# Nanobody substitutions against a WYL domain-containing protein

A helix-borne tyrosine, flanked by phenylalanines, marked the binding site on the target, a WYL domain-containing protein from Enterobacterales. The binder was a 126-residue nanobody (VHH). All structures and binding effects described here were computed, not measured.

Target sequence: MLGSPSKRLEDLSLVQRDRLAYIDFRLYFFGEIGRPDLIERFGVAPAGATRDLALYREIVPHNITFDGSNKIYRIGQAFSPLF

Starting nanobody: QVQLQESGGGLVAAGGSLRLSCAASGNISSIRVVGWYRQAPGKERELVASINSGGVTLYADSVKGRFTISRDNAKNTVYLAMASLKPEDTAVYYCAAFVRPPGGYLKLSVSYVDYWGQGTQVTVSS

The two are predicted to dock like this:
């Protein structure tokens, strides 16, 4: 089944897309992302960072997994950049 | 501080296979992403494939299913296995290393490459 995650992006504001694009970047370049990375980069509240990560996972669930032991999100092995 | 040496290029008939190698030396622990780029005469250099430090791969649409990027950490070498080669694959192929994170979103453009190899010619004949 082929989806087009980029069509989901058309409904998002530019600011939302920028935050999701940063998740793409951190996952590929560093292998991981946490809420502090979003807070530091964008100045969002912790709840906002949680929402950004949840939205990212909803759109591209195979790109990201949660490591509960370390409380951090890691790159999924079937990663395909959203942006 | 990082040196990249490509090898494995040559002349091959259409439908054939080649494997390119990129041996890295120097401060290799700093490398976050290795990419293969190619440049055909008169064209801009374009990303073909990349592999990150965790082994996650990305491919240009034009090579998906035909090319495979892989890494041998013991040899500090990244490979590009090319199969089902076409004349349009003819180009100089360059190994590239990203050490510094590019500007805050995932863009593996040539302007963000920190180190280049010298290039290796691949020529695919009809």
């Amino acid at each position: 089944m082929l989806g087009s995650p980029s069509k989901r992006l058309e409904d998002l504001s530019l600011v939302q897309r920028d935050r999701l694009a940063y998740i793409d970047f951190r996952l590929y370049f560093f292998g991981e992302i946490g809420r502090p990375d979003l807070i530091e980069r964008f100045g969002v509240a912790p709840a906002g960072a949680t929402r950004d990560l949840a939205l990212y996972r909803e759109i591209v669930p195979h790109n990201i997994t949660f490591d509960g032991s370390n409380k951090i999100y890691r790159i999924g092995q079937a990663f395909s950049p959203l942006f | 501080q990082v040196q990249l040496q490509e090898s494995g290029g040559g002349l091959v008939a259409a439908g054939g296979s080649l494997r390119l190698s990129c041996a890295a030396s120097g401060n290799i622990s700093s490398i976050r992403v290795v990419g293969w780029y190619r440049q055909a005469p008169g064209k801009e250099r374009e990303l073909v494939a990349s592999i990150n430090s965790g082994g996650v791969t990305l491919y240009a649409d034009s090579v998906k299913g035909r090319f495979t990027i892989s890494r041998d950490n013991a040899k500090n070498t990244v490979y590009l296995a090319m199969a089902s080669l076409k004349p349009e694959d003819t180009a100089v192929y360059y190994c590239a290393a990203f050490v510094r994170p590019p500007g805050g979103y995932l863009k593996l453009s040539v302007s963000y490459v920190d180190y280049w190899g010298q290039g290796t010619q691949v020529t695919v004949s009809s």

Numbering runs sequentially along each chain and follows no antibody scheme. In the starting model, binder S50, N52 and V56 in CDR2 formed hydrogen bonds with target Y28, while CDR1 and CDR3 covered target F25, F29 and F30. Every substitution was made in the binder, on the best design so far, called the baseline.

## 1. S50L+L58Y+Y105L

In CDR2, S50 formed a hydrogen bond with target Y28, and L58 lay against target Y28 and P81. Y105 in CDR3 touched target A21. The variant was predicted to fall far below the starting design and was dropped. It could not be placed reliably on the target. Leucine cannot supply serine's hydrogen bond, which may have contributed.

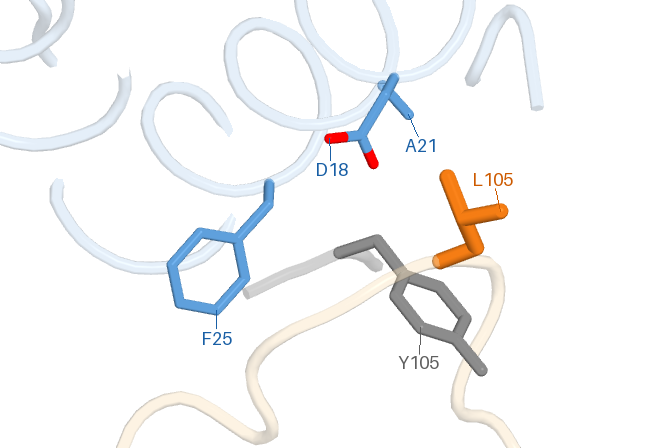
Y105L overlaid on the starting pose near target D18, A21 and F25, with the old side chain gray, the new one orange and target residues blue. Each close-up shows one of several predicted models, with close polar atoms joined by dashes; the description keeps to bonds found in a majority of the models.

## 2. R32H+N52D

R32 in CDR1 rested on target F29 and F30, while N52 touched target Y28 and bonded to its backbone. The pair's predicted standing was far beneath the baseline, and it was discarded. No dependable binding geometry emerged. Aspartate lacks asparagine's hydrogen-bond donor, and histidine has less reach than arginine, so either could have been costly.

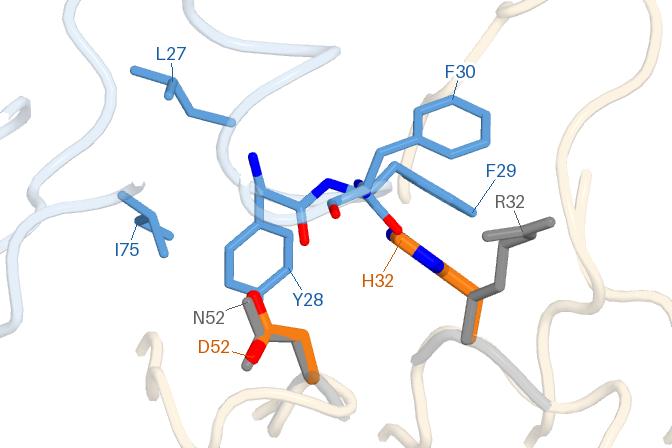
R32H+N52D overlaid on the starting pose beside target Y28, F29 and F30.

## 3. L58R+G104V+D114S

L58 contacted target Y28 and P81. In CDR3, G104 grazed target Y22, F25 and R41, and D114 had no lasting contact. Against the target, this variant was modelled to perform much worse, so the baseline stayed. Its placement was uncertain, though a charged arginine would plausibly suit the ring surfaces around position 58 poorly.

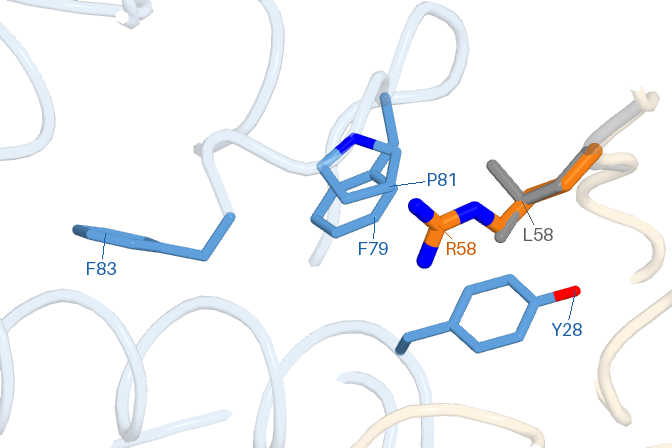
L58R overlaid on the starting pose near target Y28, F79 and P81.

## 4. S50D+G54Y

S50 was hydrogen-bonded to target Y28, whereas G54, also in CDR2, made no consistent contact. Predicted affinity increased, and this design became the baseline.

D50 lay against target Y28 and bonded to it through both side chain and backbone. Y54 covered target F30, G31 and I75 and formed a hydrogen bond to the F30 backbone. This added surface probably helped, although the substitutions were not separated. It came despite the loss of binder V56's bond to target Y28 and some CDR3 packing on target F25 and F29.

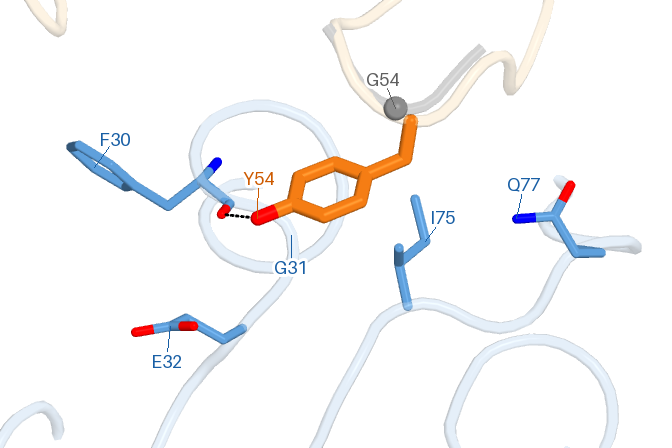
G54Y beside target F30, G31 and I75.

## 5. R32Q+Y54L+L58P

R32 touched target F29 and F30, Y54 spanned target F30, G31 and I75, and L58 met target Y28 and P81. The binder was predicted to underperform the baseline severely and was set aside. No trustworthy pose was found. Leucine at 54 removed the ring and hydroxyl, and proline at 58 may have distorted the backbone.

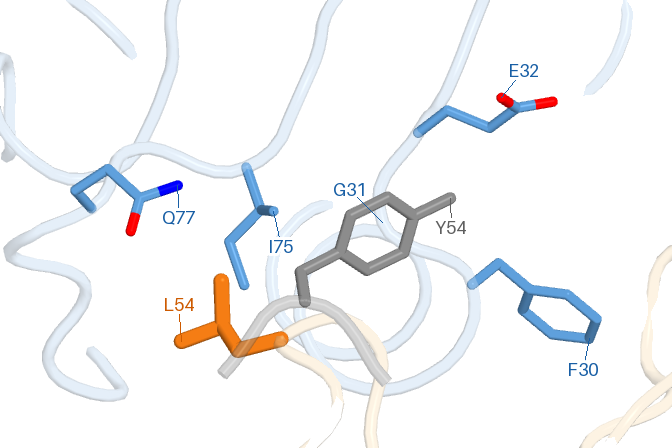
Y54L near target F30, G31 and I75.

## 6. F98Y+Y105F

F98 in CDR3 contacted target F29. In this baseline, Y105 lay against target D18 and A21 and was hydrogen-bonded to D18. The set ranked far below the baseline in prediction and was not kept.

Y98 still met target F29, but F105 retained only target A21. Extra packing by binder P102 and L106 did not compensate. Losing the hydroxyl that paired with the target's aspartate was a likely cost, though the new hydroxyl at 98 may also have fitted poorly.

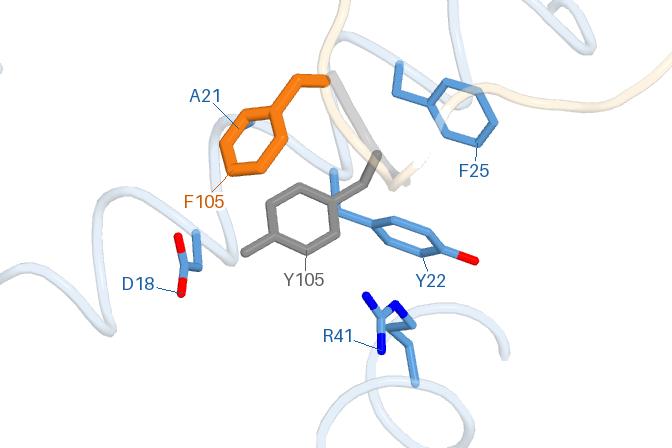
Y105F near target D18 and A21.

## 7. Y54N+V56L+Y105K

Y54 bonded to the backbone of target F30, V56 sat against target Y28, I75 and F79, and Y105 bonded to target D18. The variant was expected to bind far less well than the baseline and was rejected. Its position on the target was unresolved. Lysine could in principle pair with target D18, but removing both tyrosine rings probably sacrificed too much packing.

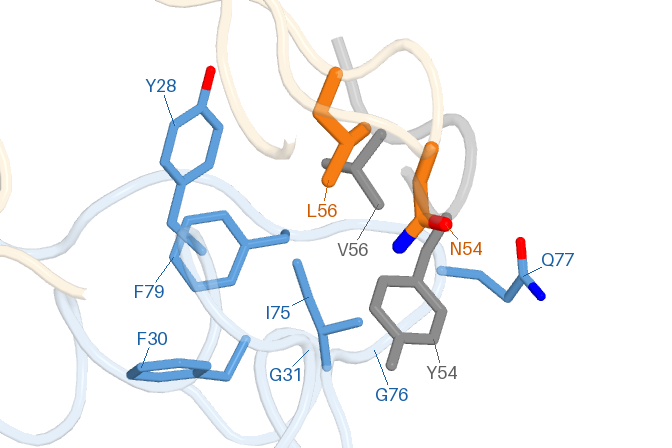
V56L+Y54N near target Y28, F30, I75 and F79.

## 8. I51F+Y105F+L108R

I51 in CDR2 brushed target Y28, Y105 engaged target D18 and A21, and L108 in CDR3 lay across target F25, Y28 and F29. Computed affinity decreased sharply, leaving the baseline in place.

F51 remained peripheral, F105 touched target D18 without a hydrogen bond, and R108 made no steady contact. Binder P101 also lost target F29. Giving up both a polar anchor and a hydrophobic contact plausibly explained the drop.

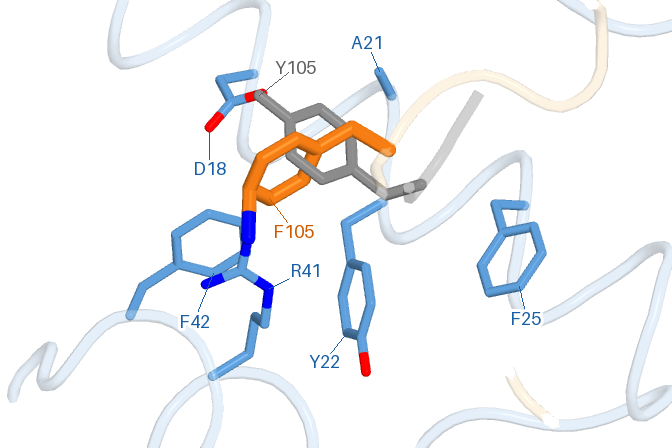
Y105F near target D18, A21 and Y22.

## 9. Y54F+K107T

Y54 covered target F30, G31 and I75 and bonded to the F30 backbone, while K107 in CDR3 skimmed target F83. The binder was predicted to underperform the baseline and was not carried forward.

F54 preserved the packing but lost the hydrogen bond, and T107 had no persistent contact. Binder V56 regained its bond to target Y28. The decline suggested that the hydroxyl at 54 mattered alongside the ring, although K107T could have shared the blame.

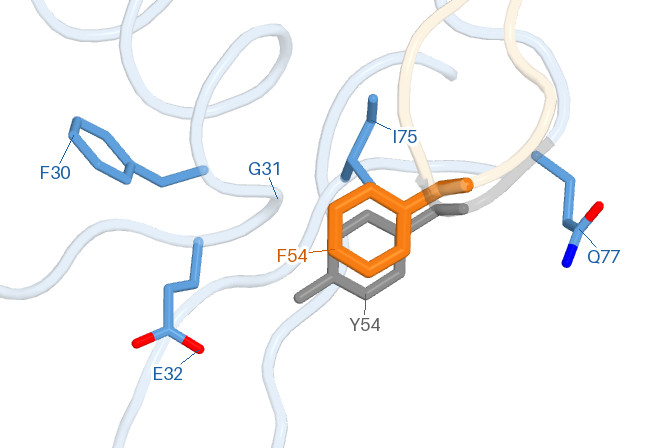
Y54F against target F30, G31 and I75.

## 10. V33T+L58N+L106F

V33 in CDR1 contacted target Y28 and F29, and L58 contacted target Y28 and P81. L106 in CDR3 only lightly met target A21 and F25 in this baseline. The set's predicted standing was much lower, and it was abandoned.

The nanobody adopted a different pose, with N58 against target H62 and neither T33 nor F106 steadily engaged. Making two hydrophobic neighbors of target Y28 polar may have undermined the original arrangement.

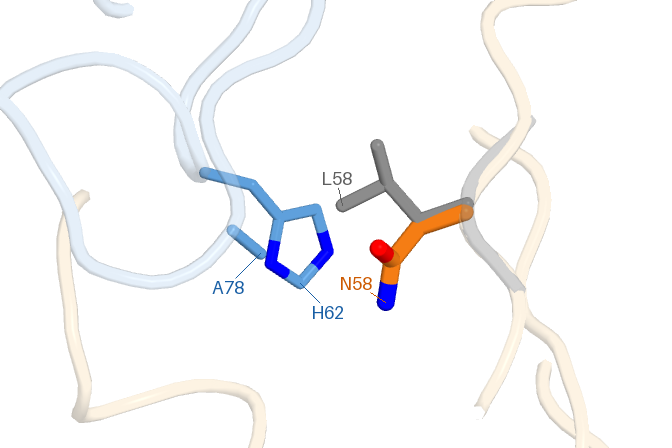
L58N near target H62 and A78, with the old binder overlaid on the new pose.

## 11. P102G+Y105K+L106V

Within CDR3, P102 rested on target F25, Y105 bonded to target D18, and L106 grazed target A21 and F25. The variant was modelled to perform far worse than the baseline, which was retained. No reliable complex was obtained. Glycine may have loosened the loop while the other substitutions removed packing surface.

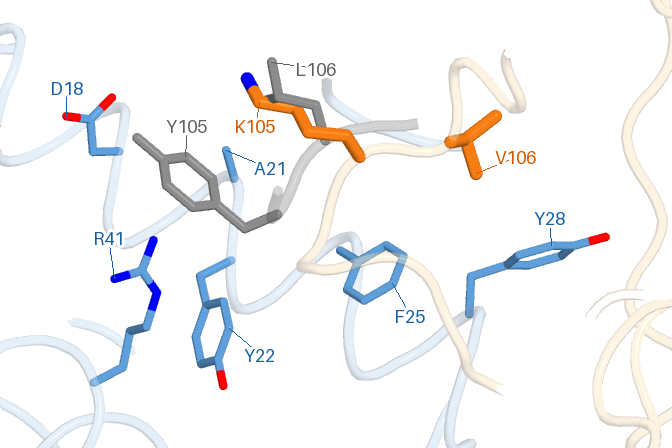
Y105K+L106V overlaid on the baseline pose near target D18, A21 and F25.

## 12. Y54H+L108Y

Y54 lay over target F30, G31 and I75, and L108 over target F25, Y28 and F29. Predicted affinity fell steeply, and the baseline was unchanged.

H54 kept only target I75 and lost the backbone hydrogen bond, while Y108 made no lasting contact. Binder V56 and P102 recovered contacts with target Y28 and F29, respectively. Histidine was probably too short to stand in for tyrosine, and tyrosine perhaps too bulky for leucine's place.

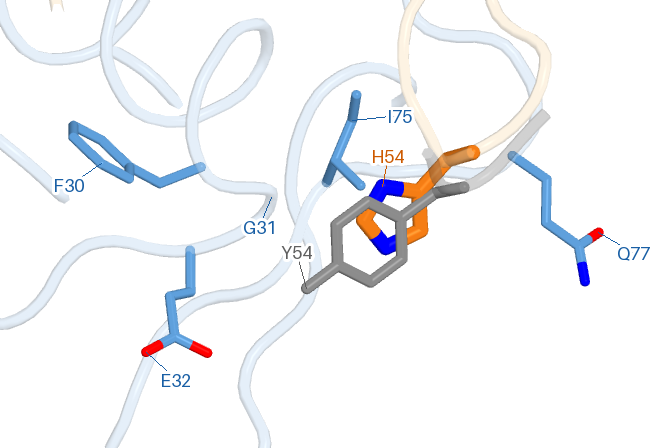
Y54H near target F30, G31 and I75.

## 13. V34M+D50S+G104P

V34 in CDR1 had no steady contact, D50 was hydrogen-bonded to target Y28, and G104 brushed target F25. The binder was predicted to outperform the baseline and replaced it.

P104 settled against target Y22 and R41, the restored S50 bonded to target Y28, and M34 stayed off the interface. Binder Y54 gained a backbone hydrogen bond to target Q77, while V56 and P102 regained target Y28 bonding and F29 packing, respectively. Proline may have added surface and stiffened CDR3, but its share was not isolated.

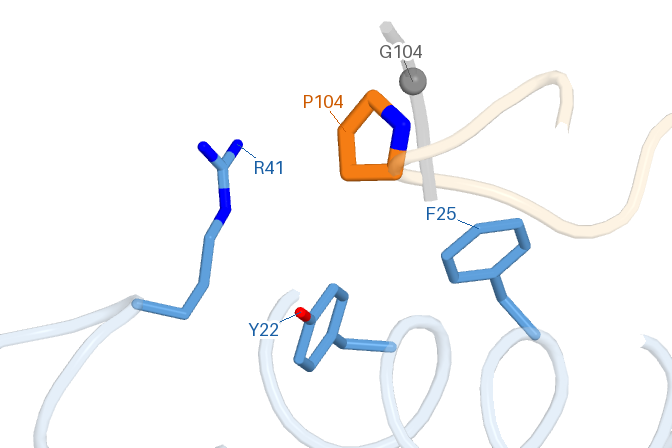
G104P beside target Y22, F25 and R41.

## 14. N52D+L108Y

N52 bonded to the backbone of target Y28, and L108 touched target Y28 and F29. The pair's computed standing was far below the baseline, so it was dropped. The binding geometry was undetermined. Both substitutions had appeared in earlier declines, consistent with a need for a donor at 52 and an aliphatic side chain at 108.

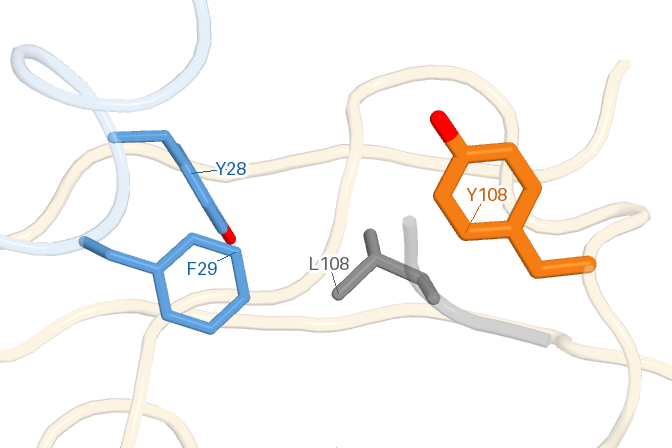
L108Y overlaid on the baseline pose near target Y28 and F29.

## 15. Y105V+L106M

Y105 engaged target D18 and A21, and L106 now lay among target F25, Y28, F29, F79 and P81. The variant was expected to perform much worse than the baseline and was discarded.

V105 made no consistent contact, and M106 lay against target Y22 and F25. Binder P104 lost target Y22, and binder Y54 and V56 lost target Q77. The changes reached CDR2, suggesting that these CDR3 positions helped seat the whole nanobody.

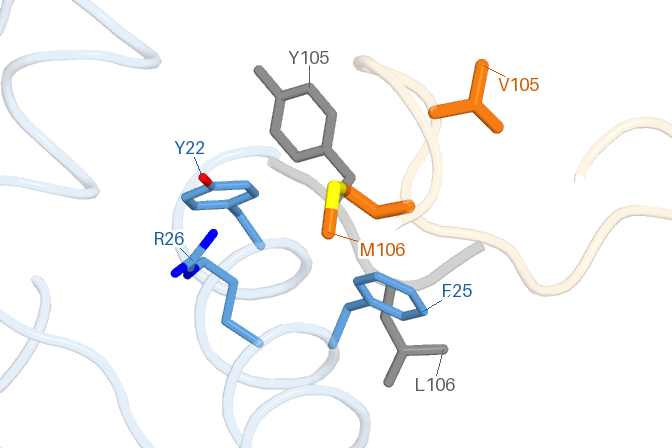
L106M+Y105V near target Y22, F25 and R26, with the old binder overlaid on the new pose.

## 16. I51V+L58Y

I51 skimmed target Y28, and L58 fitted against target Y28 and P81. Modelled affinity decreased greatly, and the baseline stood.

V51 gained a backbone hydrogen bond to target Y28, but Y58 only grazed target Y28 and P81. Binder Y54 and V56 lost their contacts with target Q77. The larger ring apparently could not reproduce leucine's fit.

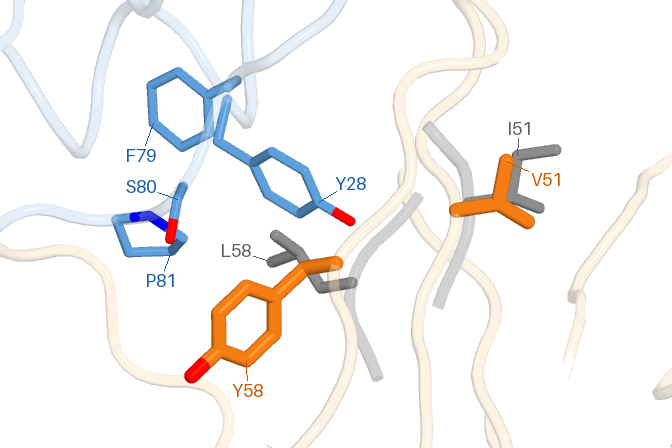
L58Y+I51V near target Y28, F79 and P81.

## 17. S53K+G103S

S53 in CDR2 made no lasting contact, and G103 in CDR3 lightly touched target F25. The binder was predicted to outperform the baseline and was adopted.

S103 made firmer contact with target F25, and binder L106 extended its contacts to target D24. K53 remained unengaged. A snugger CDR3 was a plausible explanation, though an indirect effect of the lysine could not be excluded.

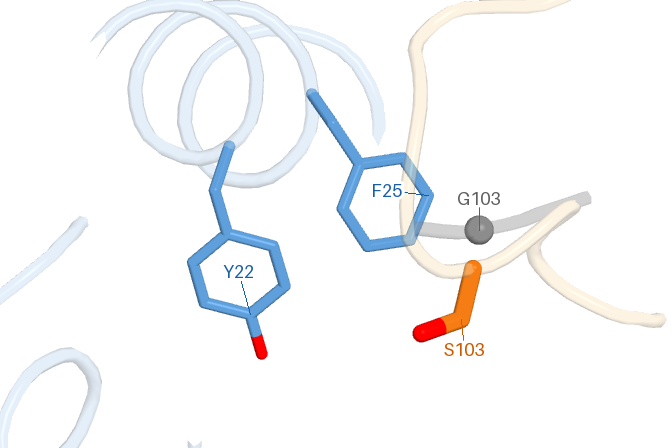
G103S beside target Y22 and F25.

## The final design and what the target favored

Design 17 was the best overall, with a confidently modelled interface and predicted binding far better than at the start. It carried V34M+S53K+G54Y+G103S+G104P.

Final nanobody: QVQLQESGGGLVAAGGSLRLSCAASGNISSIRVMGWYRQAPGKERELVASINKYGVTLYADSVKGRFTISRDNAKNTVYLAMASLKPEDTAVYYCAAFVRPPSPYLKLSVSYVDYWGQGTQVTVSS

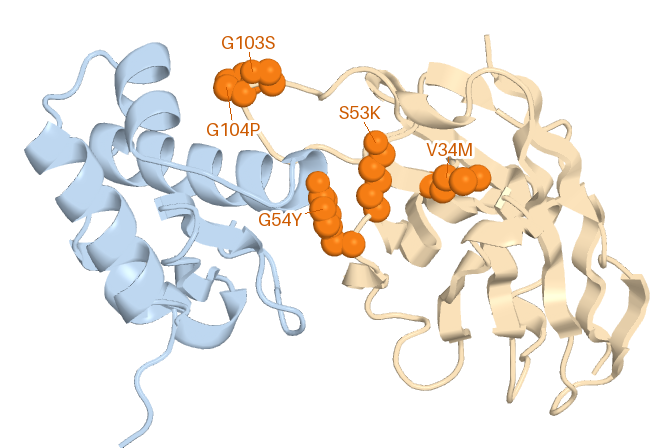
The final complex, with the target pale blue, the binder pale orange and side chains that differ from the start as orange spheres.

The predictions favored a close hydrophobic fit around target F25, Y28, F29 and F30, secured by hydrogen bonds. Target Y28 was central, with binder S50, N52 and the V56 backbone as polar partners and V33, V56, L58 and L106 as aliphatic neighbors. Binder R32, F98, P101, P102 and L108 covered the phenylalanines, while compact S103 and P104 met target F25, Y22 and R41.

Tyrosine was favored at both edges, at binder 54 for the target F30 backbone and at binder 105 for target D18. Each offered a ring for packing and a hydroxyl for bonding.

Because substitutions came in groups, preferences at single positions remained inferences. The predictions argued against replacing either tyrosine, even with phenylalanine, putting aspartate at binder 52, or exchanging the leucines at 58, 106 and 108. They favored keeping that core and adding contacts where the binder's loops had offered only glycine.